The target is a bacterial polymerase nucleotidyl transferase domain-containing protein.

Target sequence: MNIEELKPQIIERLKFLQPDKIILFGSYAYGTPTKESDIDLFLIKNSNIENIRELKVQAKLKLRDLISKYKIGFDILISSEDFVNSREDYFYKIDILQNGKVIYE

Starting nanobody, numbered sequentially along the chain: QVQLQESGGGLVQAGGSLRLSCTTSGFTFSDYSGSWFRQAPGEEREFVGRITISGDFTRYADSVKGRFTISRDNAKNTFYLQMNSLKTEDTAVYYCAAGRLSGRYDYWGQGTQVTVSS

Modelled complex:
Amino acid sequence: MNIEELKPQIIERLKFLQPDKIILFGSYAYGTPTKESDIDLFLIKNSNIENIRELKVQAKLKLRDLISKYKIGFDILISSEDFVNSREDYFYKIDILQNGKVIYE
Amino acid sequence: QVQLQESGGGLVQAGGSLRLSCTTSGFTFSDYSGSWFRQAPGEEREFVGRITISGDFTRYADSVKGRFTISRDNAKNTFYLQMNSLKTEDTAVYYCAAGRLSGRYDYWGQGTQVTVSS
């Protein structure tokens, strides 16, 4: 599976959520993915995020055909930019902000 | 303090079933994927399966496909491994692990013994 071919397809399906950014992180962004790897996506969304659980459900539904076609899972996290920038832990500062690859903004 | 504690292991006859639980605390469970590994004596730790953060996709090693099912219950902060049609080859210590990205397992449990007799 070629992640570069998959990126535009991910973006097209997730644009309906009106994210401010989509960030690819984890092994497909800066590591060596294996057959056990999922695609890790972090969506920055600064408005209309009162129910993140519902937004994740909607995102999952839009990606369903890619899951079936490529036999791969998606891990999706969603937060505001203010929340992410307020975090001091390694995950938000390094894995997301420093090493993550913005694939849509 | 992060804790992952496996339970539900034990002795079972071939063809039987067990359900393992991995009860967690000390982190935001709904932000983590769950994985199960196993290790038999004298062998390397082997991937068994994984469930995504959202819980809607699972992946399994070929050796357990169709027999094992991973699930999660976010209300109980618990990952599960349902093991059906057990074989003597499934005898191992089973470990759960939690992570927020593929290929990195931030936290590990202590393991629970599963022994399958013929």
């Amino acid at each position: 599976m070629n992640i570069e071919e998959l990126k535009p397809q991910i973006i097209e399906r997730l644009k309906f959520l009106q994210p401010d950014k989509i960030i690819l992180f984890g092994s497909y962004a800066y590591g060596t993915p294996t057959k056990e790897s999922d695609i890790d996506l972090f969506l920055i969304k600064n408005s209309n995020i009162e129910n993140i659980r519902e937004l994740k459900v909607q995102a999952k539904l839009k990606l369903r055909d890619l899951i079936s076609k490529y036999k791969i899972g998606f891990d999706i996290l969603i937060s505001s930019e203010d929340f992410v920038n307020s975090r001091e832990d390694y995950f938000y500062k390094i894995d997301i902000l420093q090493n993550g690859k913005v694939i849509y903004e | 303090q992060v804790q992952l504690q496996e339970s539900g292991g034990g002795l079972v006859q071939a063809g039987g079933s067990l359900r393992l639980s991995c009860t967690t605390s000390g982190f935001t469970f709904s932000d983590y994927s769950g994985s199960w590994f196993r290790q038999a004596p004298g062998e390397e730790r082997e991937f068994v399966g994984r469930i995504t953060i959202s819980g809607d996709f699972t992946r399994y090693a070929d050796s357990v496909k169709g027999r094992f099912t991973i699930s999660r219950d976010n209300a109980k902060n618990t990952f599960y491994l349902q093991m059906n049609s057990l074989k003597t080859e499934d005898t191992a210590v089973y470990y759960c692990a939690a992570g927020r990205l593929s290929g990195r397992y931030d936290y590990w449990g202590q393991g629970t013994q599963v022994t399958v007799s013929s």

Every structure and binding outcome here is computed, and none is measured.

Q: Does p.Arg100Phe, in the binder's CDR3 loop, improve predicted binding, or is it a liability?

A: It's a predicted liability, so the starting design remains the incumbent, the best so far. The substitution trades a flexible, positive side chain for an aromatic ring. Neither version can be placed reliably on the target, so contacts cannot explain the difference.

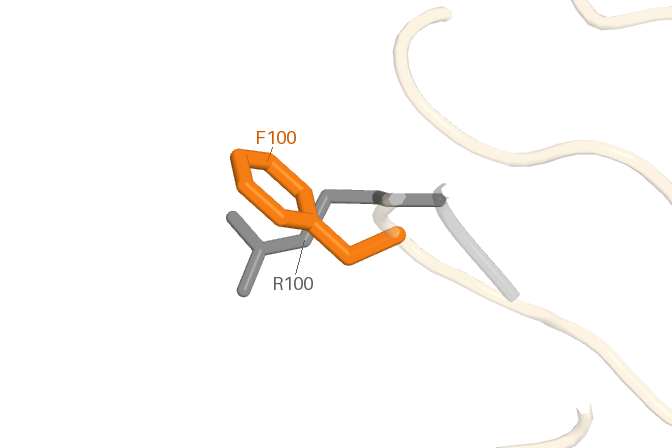
Close-up of p.Arg100Phe with the old binder laid onto the new pose, old side chain gray and new orange; target residues, otherwise blue, are too distant to draw. In every panel, a dashed line is a polar contact in that particular model; the text follows the consensus of the predictions, so the two can differ.

Q: Do p.Ser33Ala in CDR1 and p.Leu101Ile in CDR3 together reduce the binder's predicted affinity?

A: No, predicted affinity increases, and this candidate becomes the incumbent. The model now settles on a binding position. Binder Ile101 rests against target Phe25, Phe91 and Asp95, where the aromatic rings suit a hydrophobic side chain, while binder Ala33 only grazes target Asp75. The substitutions arrive together, so neither can take the credit alone.

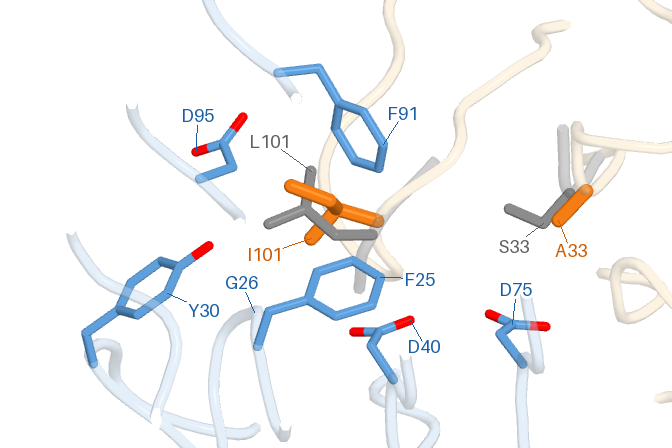
Close-up of p.Leu101Ile and p.Ser33Ala, with target Phe25, Asp75, Phe91 and Asp95.

Q: Any predicted binding penalty from p.Arg100Trp in CDR3?

A: Yes, a large predicted penalty. In the incumbent, Arg100 forms a salt bridge with target Asp89 and lies against target Phe91. Tryptophan offers a broad ring but no charge, and the candidate has no dependable placement. Losing the charge pair is a plausible cause.

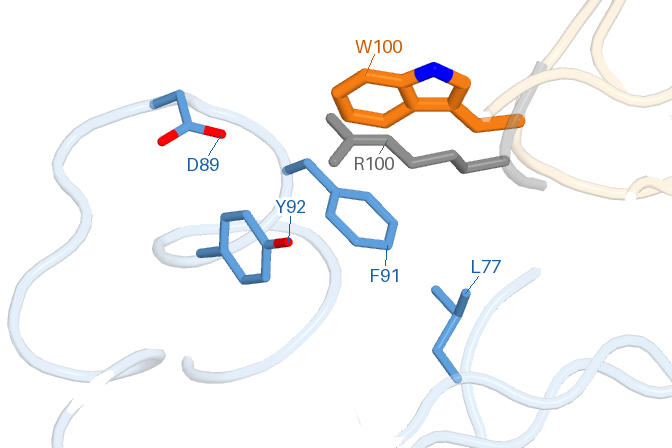
Close-up of p.Arg100Trp, with target Leu77, Asp89, Phe91 and Tyr92.

Q: Does p.Phe57Asn, in CDR2, improve modelled binding, or is it a liability?

A: It's a serious liability in the model. Binder Phe57 covers a patch made of target Ile67, Lys71, Ile72 and Gly73. With asparagine there, the binding position becomes uncertain, probably because a small polar amide cannot replace a ring against these largely nonpolar surfaces.

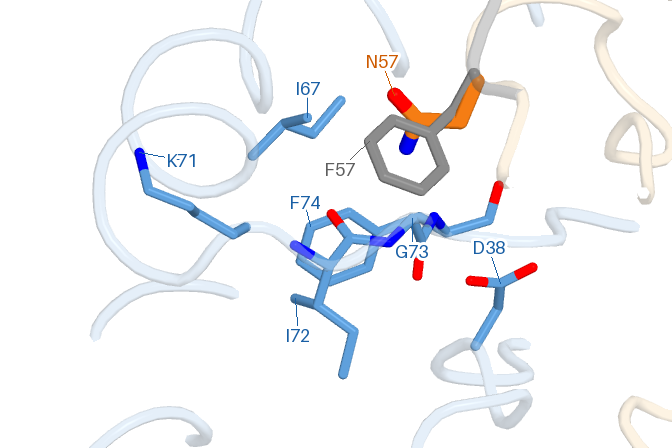
Close-up of p.Phe57Asn, laid onto the earlier design's pose, with target Ile67, Lys71, Ile72 and Gly73.

Q: Do p.Ile53Arg in CDR2 and p.Arg104Gln in CDR3 reduce predicted affinity?

A: Yes, predicted affinity falls sharply. In the incumbent, Ile53 nestles against target Asp75 and Leu77, with its backbone hydrogen-bonded to that aspartate, and binder Arg104 makes a salt bridge with target Asp95. The candidate changes both a compact hydrophobic contact and a charge pair, and no convincing complex emerges. Either change, or both, could be responsible.

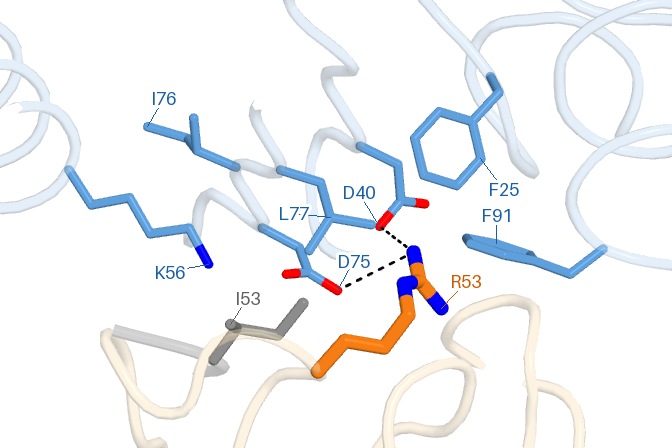
Close-up of p.Ile53Arg, with target Lys56, Asp75, Ile76 and Leu77.

Q: Any predicted binding penalty from p.Ile101Met in CDR3?

A: None; it's a large predicted bonus, and Met101 joins Ala33 in the new incumbent. Methionine keeps the contacts with target Phe25 and Asp95 but meets target Asp40 in place of Phe91. Its longer, unbranched side chain may follow this mixed aromatic and acidic surface more easily than isoleucine can.

The interface also adjusts elsewhere. Binder Arg59 gains a hydrogen bond to the backbone of target Glu36 and stops leaning on target Lys35, while binder Phe47 loses touch with target Glu36. The gain may therefore reflect more than local fit.

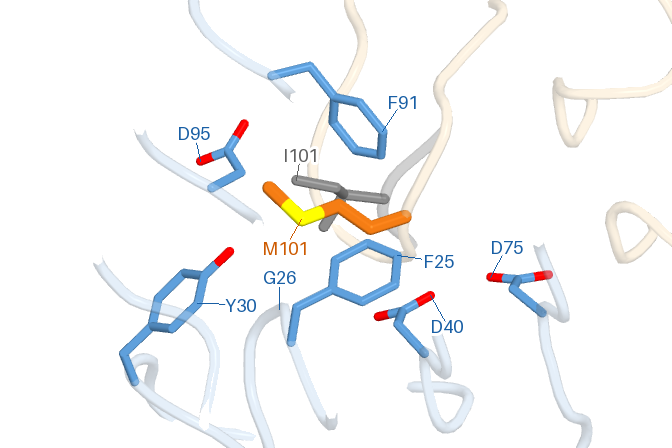
Close-up of p.Ile101Met, with target Phe25, Asp40, Phe91 and Asp95.

Q: Does p.Arg59Tyr, in CDR2, improve predicted binding, or is it a liability?

A: It's a major predicted liability. Binder Arg59 hydrogen-bonds to the backbone of target Lys35 and Glu36, lies along that glutamate, and forms a salt bridge with target Asp38. With tyrosine, the model finds no trustworthy arrangement. A neutral ring with a lone hydroxyl seems a poor replacement for arginine beside this acidic loop.

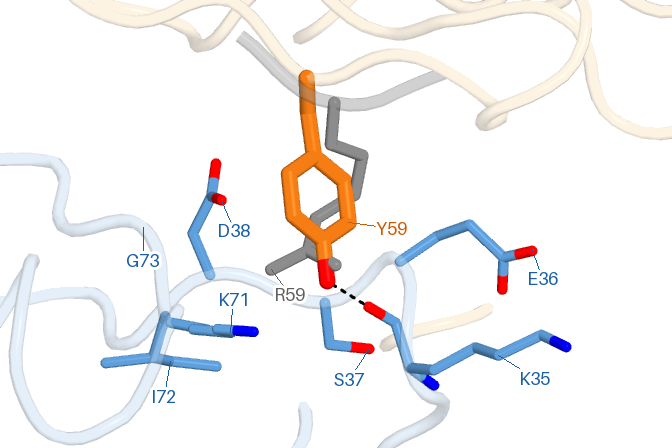
Close-up of p.Arg59Tyr, with target Lys35, Glu36, Ser37 and Asp38.

Q: Does p.Ile53Arg on its own reduce the binder's computed affinity?

A: Yes, computed affinity drops steeply. The fit of binder Ile53 against target Asp75 and Leu77 gives way to an unresolved complex. An arginine near an aspartate can look attractive, but the existing hydrogen bond uses the binder's backbone, and the side chain's space appears to suit something compact and nonpolar. This substitution is damaging alone, which leaves the effect of p.Arg104Gln unknown.

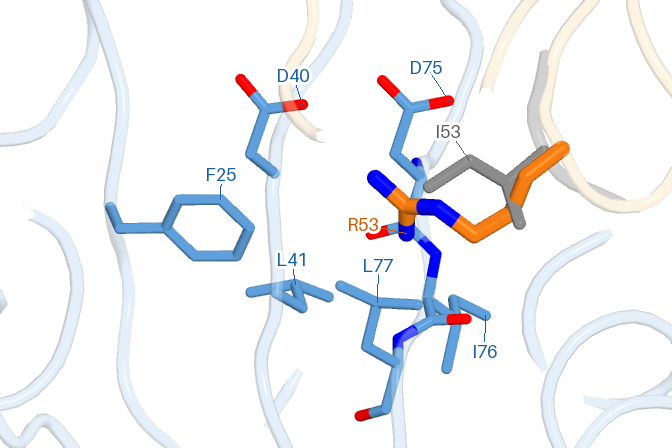
Close-up of p.Ile53Arg, laid onto the earlier design's pose, with target Phe25, Asp40, Asp75 and Leu77.

Q: Any modelled binding penalty from p.Met101Tyr in CDR3?

A: Yes, the model gives a heavy penalty. Binder Met101 fits among target Phe25, Asp40 and Asp95, whereas the tyrosine candidate cannot be positioned with any certainty. A nearby phenylalanine does not guarantee useful ring stacking, and tyrosine is probably too wide and rigid for this site.

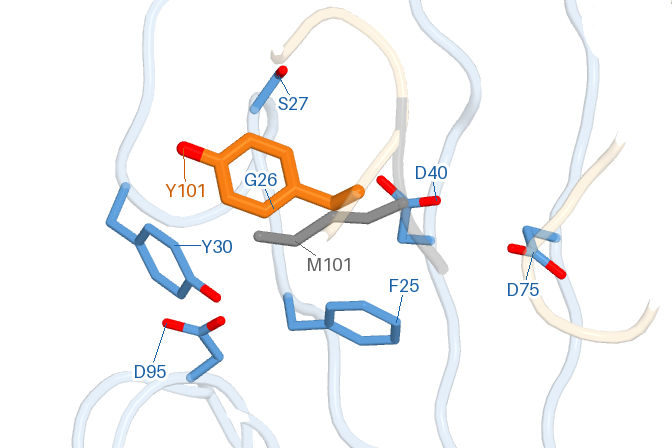
Close-up of p.Met101Tyr, with target Phe25, Tyr30, Asp40 and Asp95.

Q: Do p.Phe57Ser in CDR2 and p.Arg100Glu in CDR3 improve predicted binding, or are they a liability?

A: They're a severe predicted liability, and the binder's placement becomes unclear. Serine removes the ring that covers target Ile67 and Lys71 through Gly73. Glutamate puts a negative charge where arginine pairs with target Asp89. Lost hydrophobic contact and charge repulsion are both plausible, but this candidate cannot separate them.

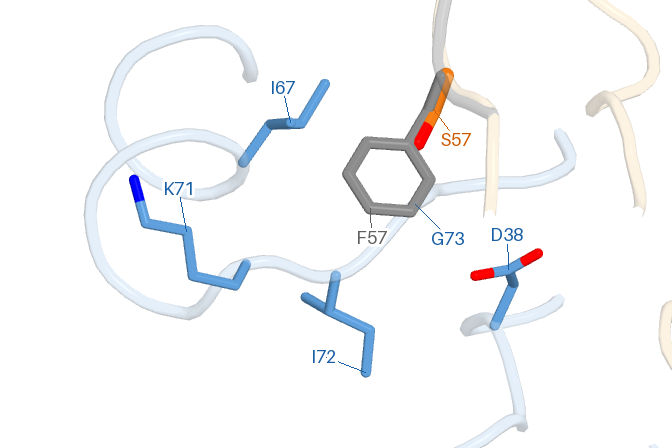
Close-up of p.Phe57Ser, laid onto the earlier design's pose, with target Ile67, Lys71, Ile72 and Gly73.

Q: Does p.Arg100Leu, in CDR3, reduce the binder's expected affinity?

A: Yes, expected affinity decreases greatly, and no reliable complex is found. Leucine could in principle keep some contact with target Phe91, but it cannot form the salt bridge to target Asp89. Phenylalanine, tryptophan and leucine have each fared worse than arginine here, suggesting that hydrophobic surface alone is not enough.

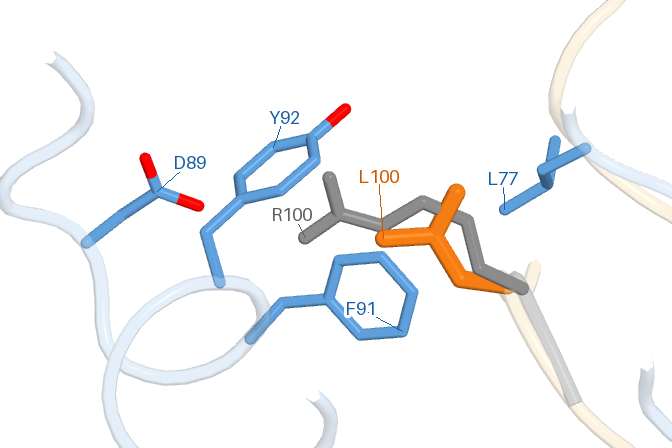
Close-up of p.Arg100Leu, with target Leu77, Asp89, Phe91 and Tyr92.

Q: Any predicted binding penalty from p.Ser54Gly in CDR2?

A: None; it's a predicted bonus, and the incumbent now carries Ala33, Gly54 and Met101. Binder Ser54 simply rests against target Lys60, whereas Gly54 hydrogen-bonds to that lysine through its own backbone. In the binder's framework, Phe47 also regains contact with target Glu36. Glycine allows backbone angles that other residues find costly, which may let the loop turn toward the lysine.

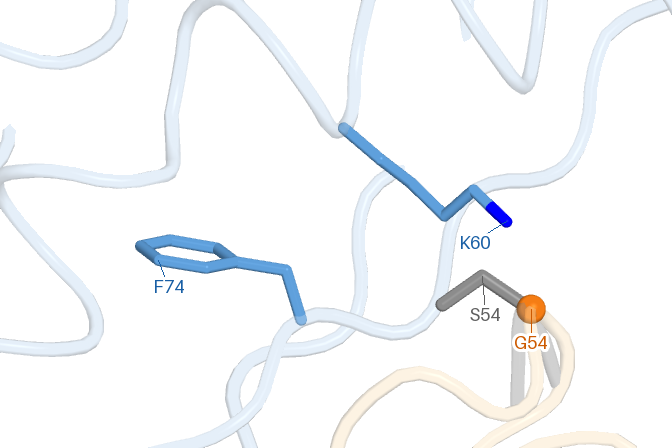
Close-up of p.Ser54Gly, with target Lys60 and Phe74.

Q: Does p.Asp31Gly, in CDR1, improve modelled binding, or is it a liability?

A: It's a large liability in the model. Binder Asp31 forms a salt bridge with target Lys56 and touches target Leu77, while glycine makes no consistent contact. Neighbouring binder Ser30 also loses its backbone hydrogen bond to that lysine. Binder Met101 picks up contacts with target Gly26 and Phe91, but these do not compensate. Here glycine removes a side chain that seems to anchor its loop to the target.

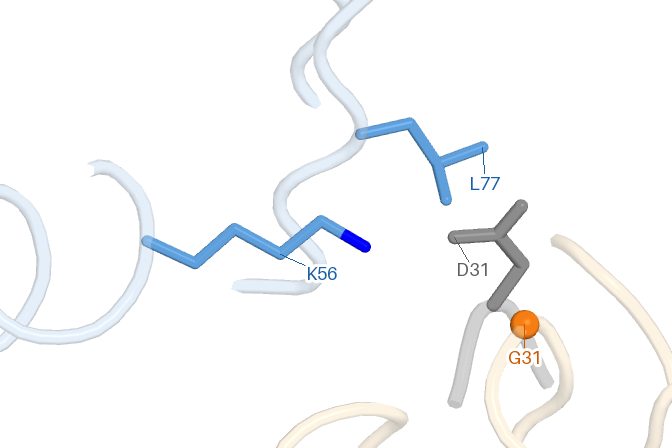
Close-up of p.Asp31Gly, with target Lys56 and Leu77.

Q: Do p.Ile53Arg in CDR2 and p.Met101Ile in CDR3 together reduce predicted affinity?

A: Yes, predicted affinity falls a long way, and the model no longer settles on a complex. The candidate alters both the isoleucine beside target Asp75 and Leu77 and the methionine beside target Phe25, Asp40 and Asp95. Earlier single comparisons favor Ile53 over arginine and Met101 over isoleucine, so both changes may contribute, in unknown shares.

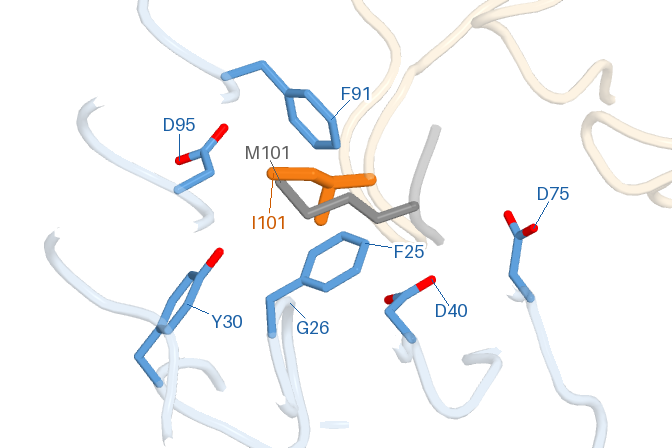
Close-up of p.Met101Ile, with target Phe25, Asp40, Phe91 and Asp95.

Q: Any computed binding penalty from p.Ser102His in CDR3?

A: Yes, a large computed penalty. Binder Ser102 tucks against target Asp38, hydrogen-bonds to that residue's backbone, and uses its own backbone to bond with target Asp40. Histidine gives these up for a hydrogen bond to the backbone of target Glu36 and contact with target Ser37. The ring probably cannot fit where serine sits, and its new contacts appear to be a poor exchange.

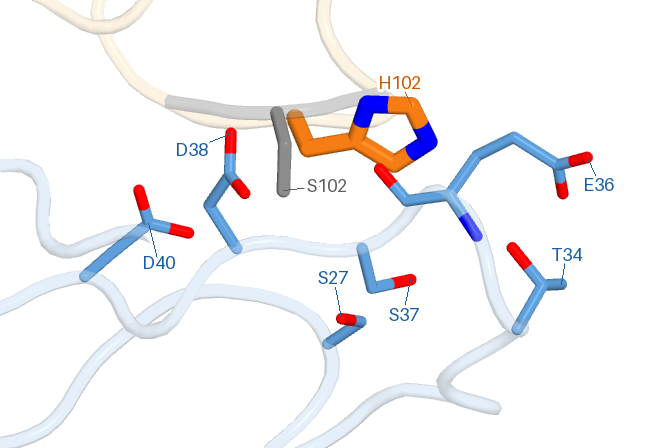
Close-up of p.Ser102His, with target Glu36, Ser37, Asp38 and Asp40.

Q: Do p.Arg50Gln in CDR2 and p.Arg100Lys in CDR3 improve predicted binding, or are they a liability?

A: They're a major predicted liability, leaving the binding position in doubt. Binder Arg50 forms salt bridges with target Asp38 and Asp75, which neutral glutamine cannot do. Lysine keeps the positive charge that binder Arg100 offers target Asp89, though it lacks arginine's flat tip and may sit differently on target Phe91. The pair does not reveal whether lysine alone would be tolerated.

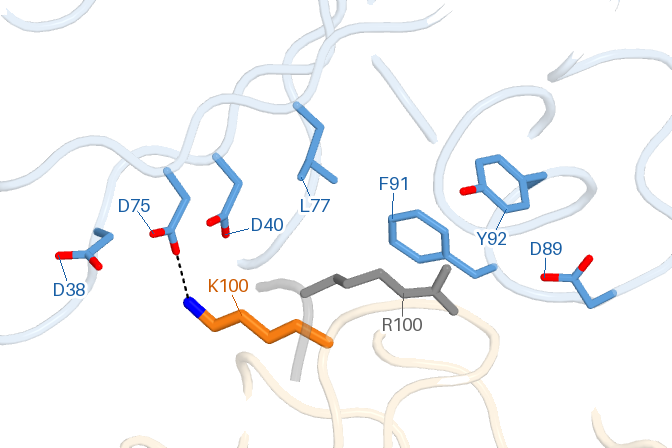
Close-up of p.Arg100Lys, with target Asp38, Asp75, Asp89 and Phe91.

The best design in the series carries p.Ser33Ala, p.Ser54Gly and p.Leu101Met relative to the start. It ranks far above the starting nanobody, and its interface is predicted with confidence.

Final sequence: QVQLQESGGGLVQAGGSLRLSCTTSGFTFSDYAGSWFRQAPGEEREFVGRITIGGDFTRYADSVKGRFTISRDNAKNTFYLQMNSLKTEDTAVYYCAAGRMSGRYDYWGQGTQVTVSS

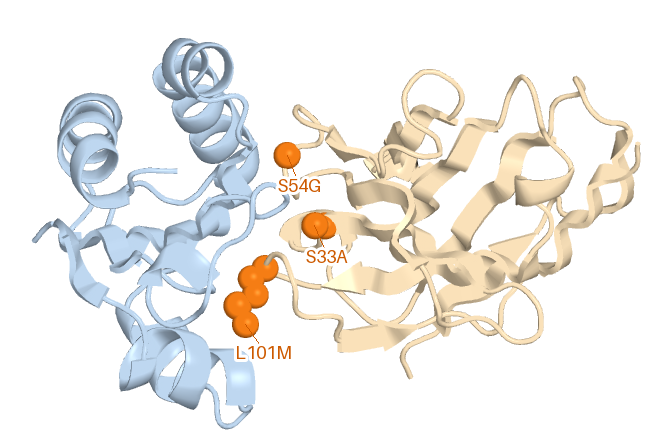
The whole final complex, with the target pale blue, the binder pale orange and the side chains that differ from the start as orange spheres.

For this target, the predictions favor a binder that meets acidic residues with well-placed positive charges. Binder Arg50 pairs with target Asp38 and Asp75, Arg59 with target Asp38, Arg100 with target Asp89, and Arg104 with target Asp95. Single substitutions support the arginines at 59 and 100, while the case for 50 and 104 rests on contacts and paired changes. Binder position 31 calls for the opposite charge, an aspartate facing target Lys56.

The nonpolar contacts appear to depend on shape. The models prefer a compact isoleucine at binder position 53 beside target Leu77, a phenylalanine at 57 over target Ile67 and Ile72, and a flexible methionine at 101 against target Phe25. Where the binder's backbone bonds to target Lys60 and Asp40, they favor small residues: glycine at 54 and serine at 102. Binder Ala33 is carried along, but its own contribution is untested.

The predictions argue against trading the binder's salt bridges for hydrophobic bulk, putting arginine at 53, shrinking Phe57 to a polar residue, stripping the side chain from Asp31, or crowding positions 101 and 102 with rings.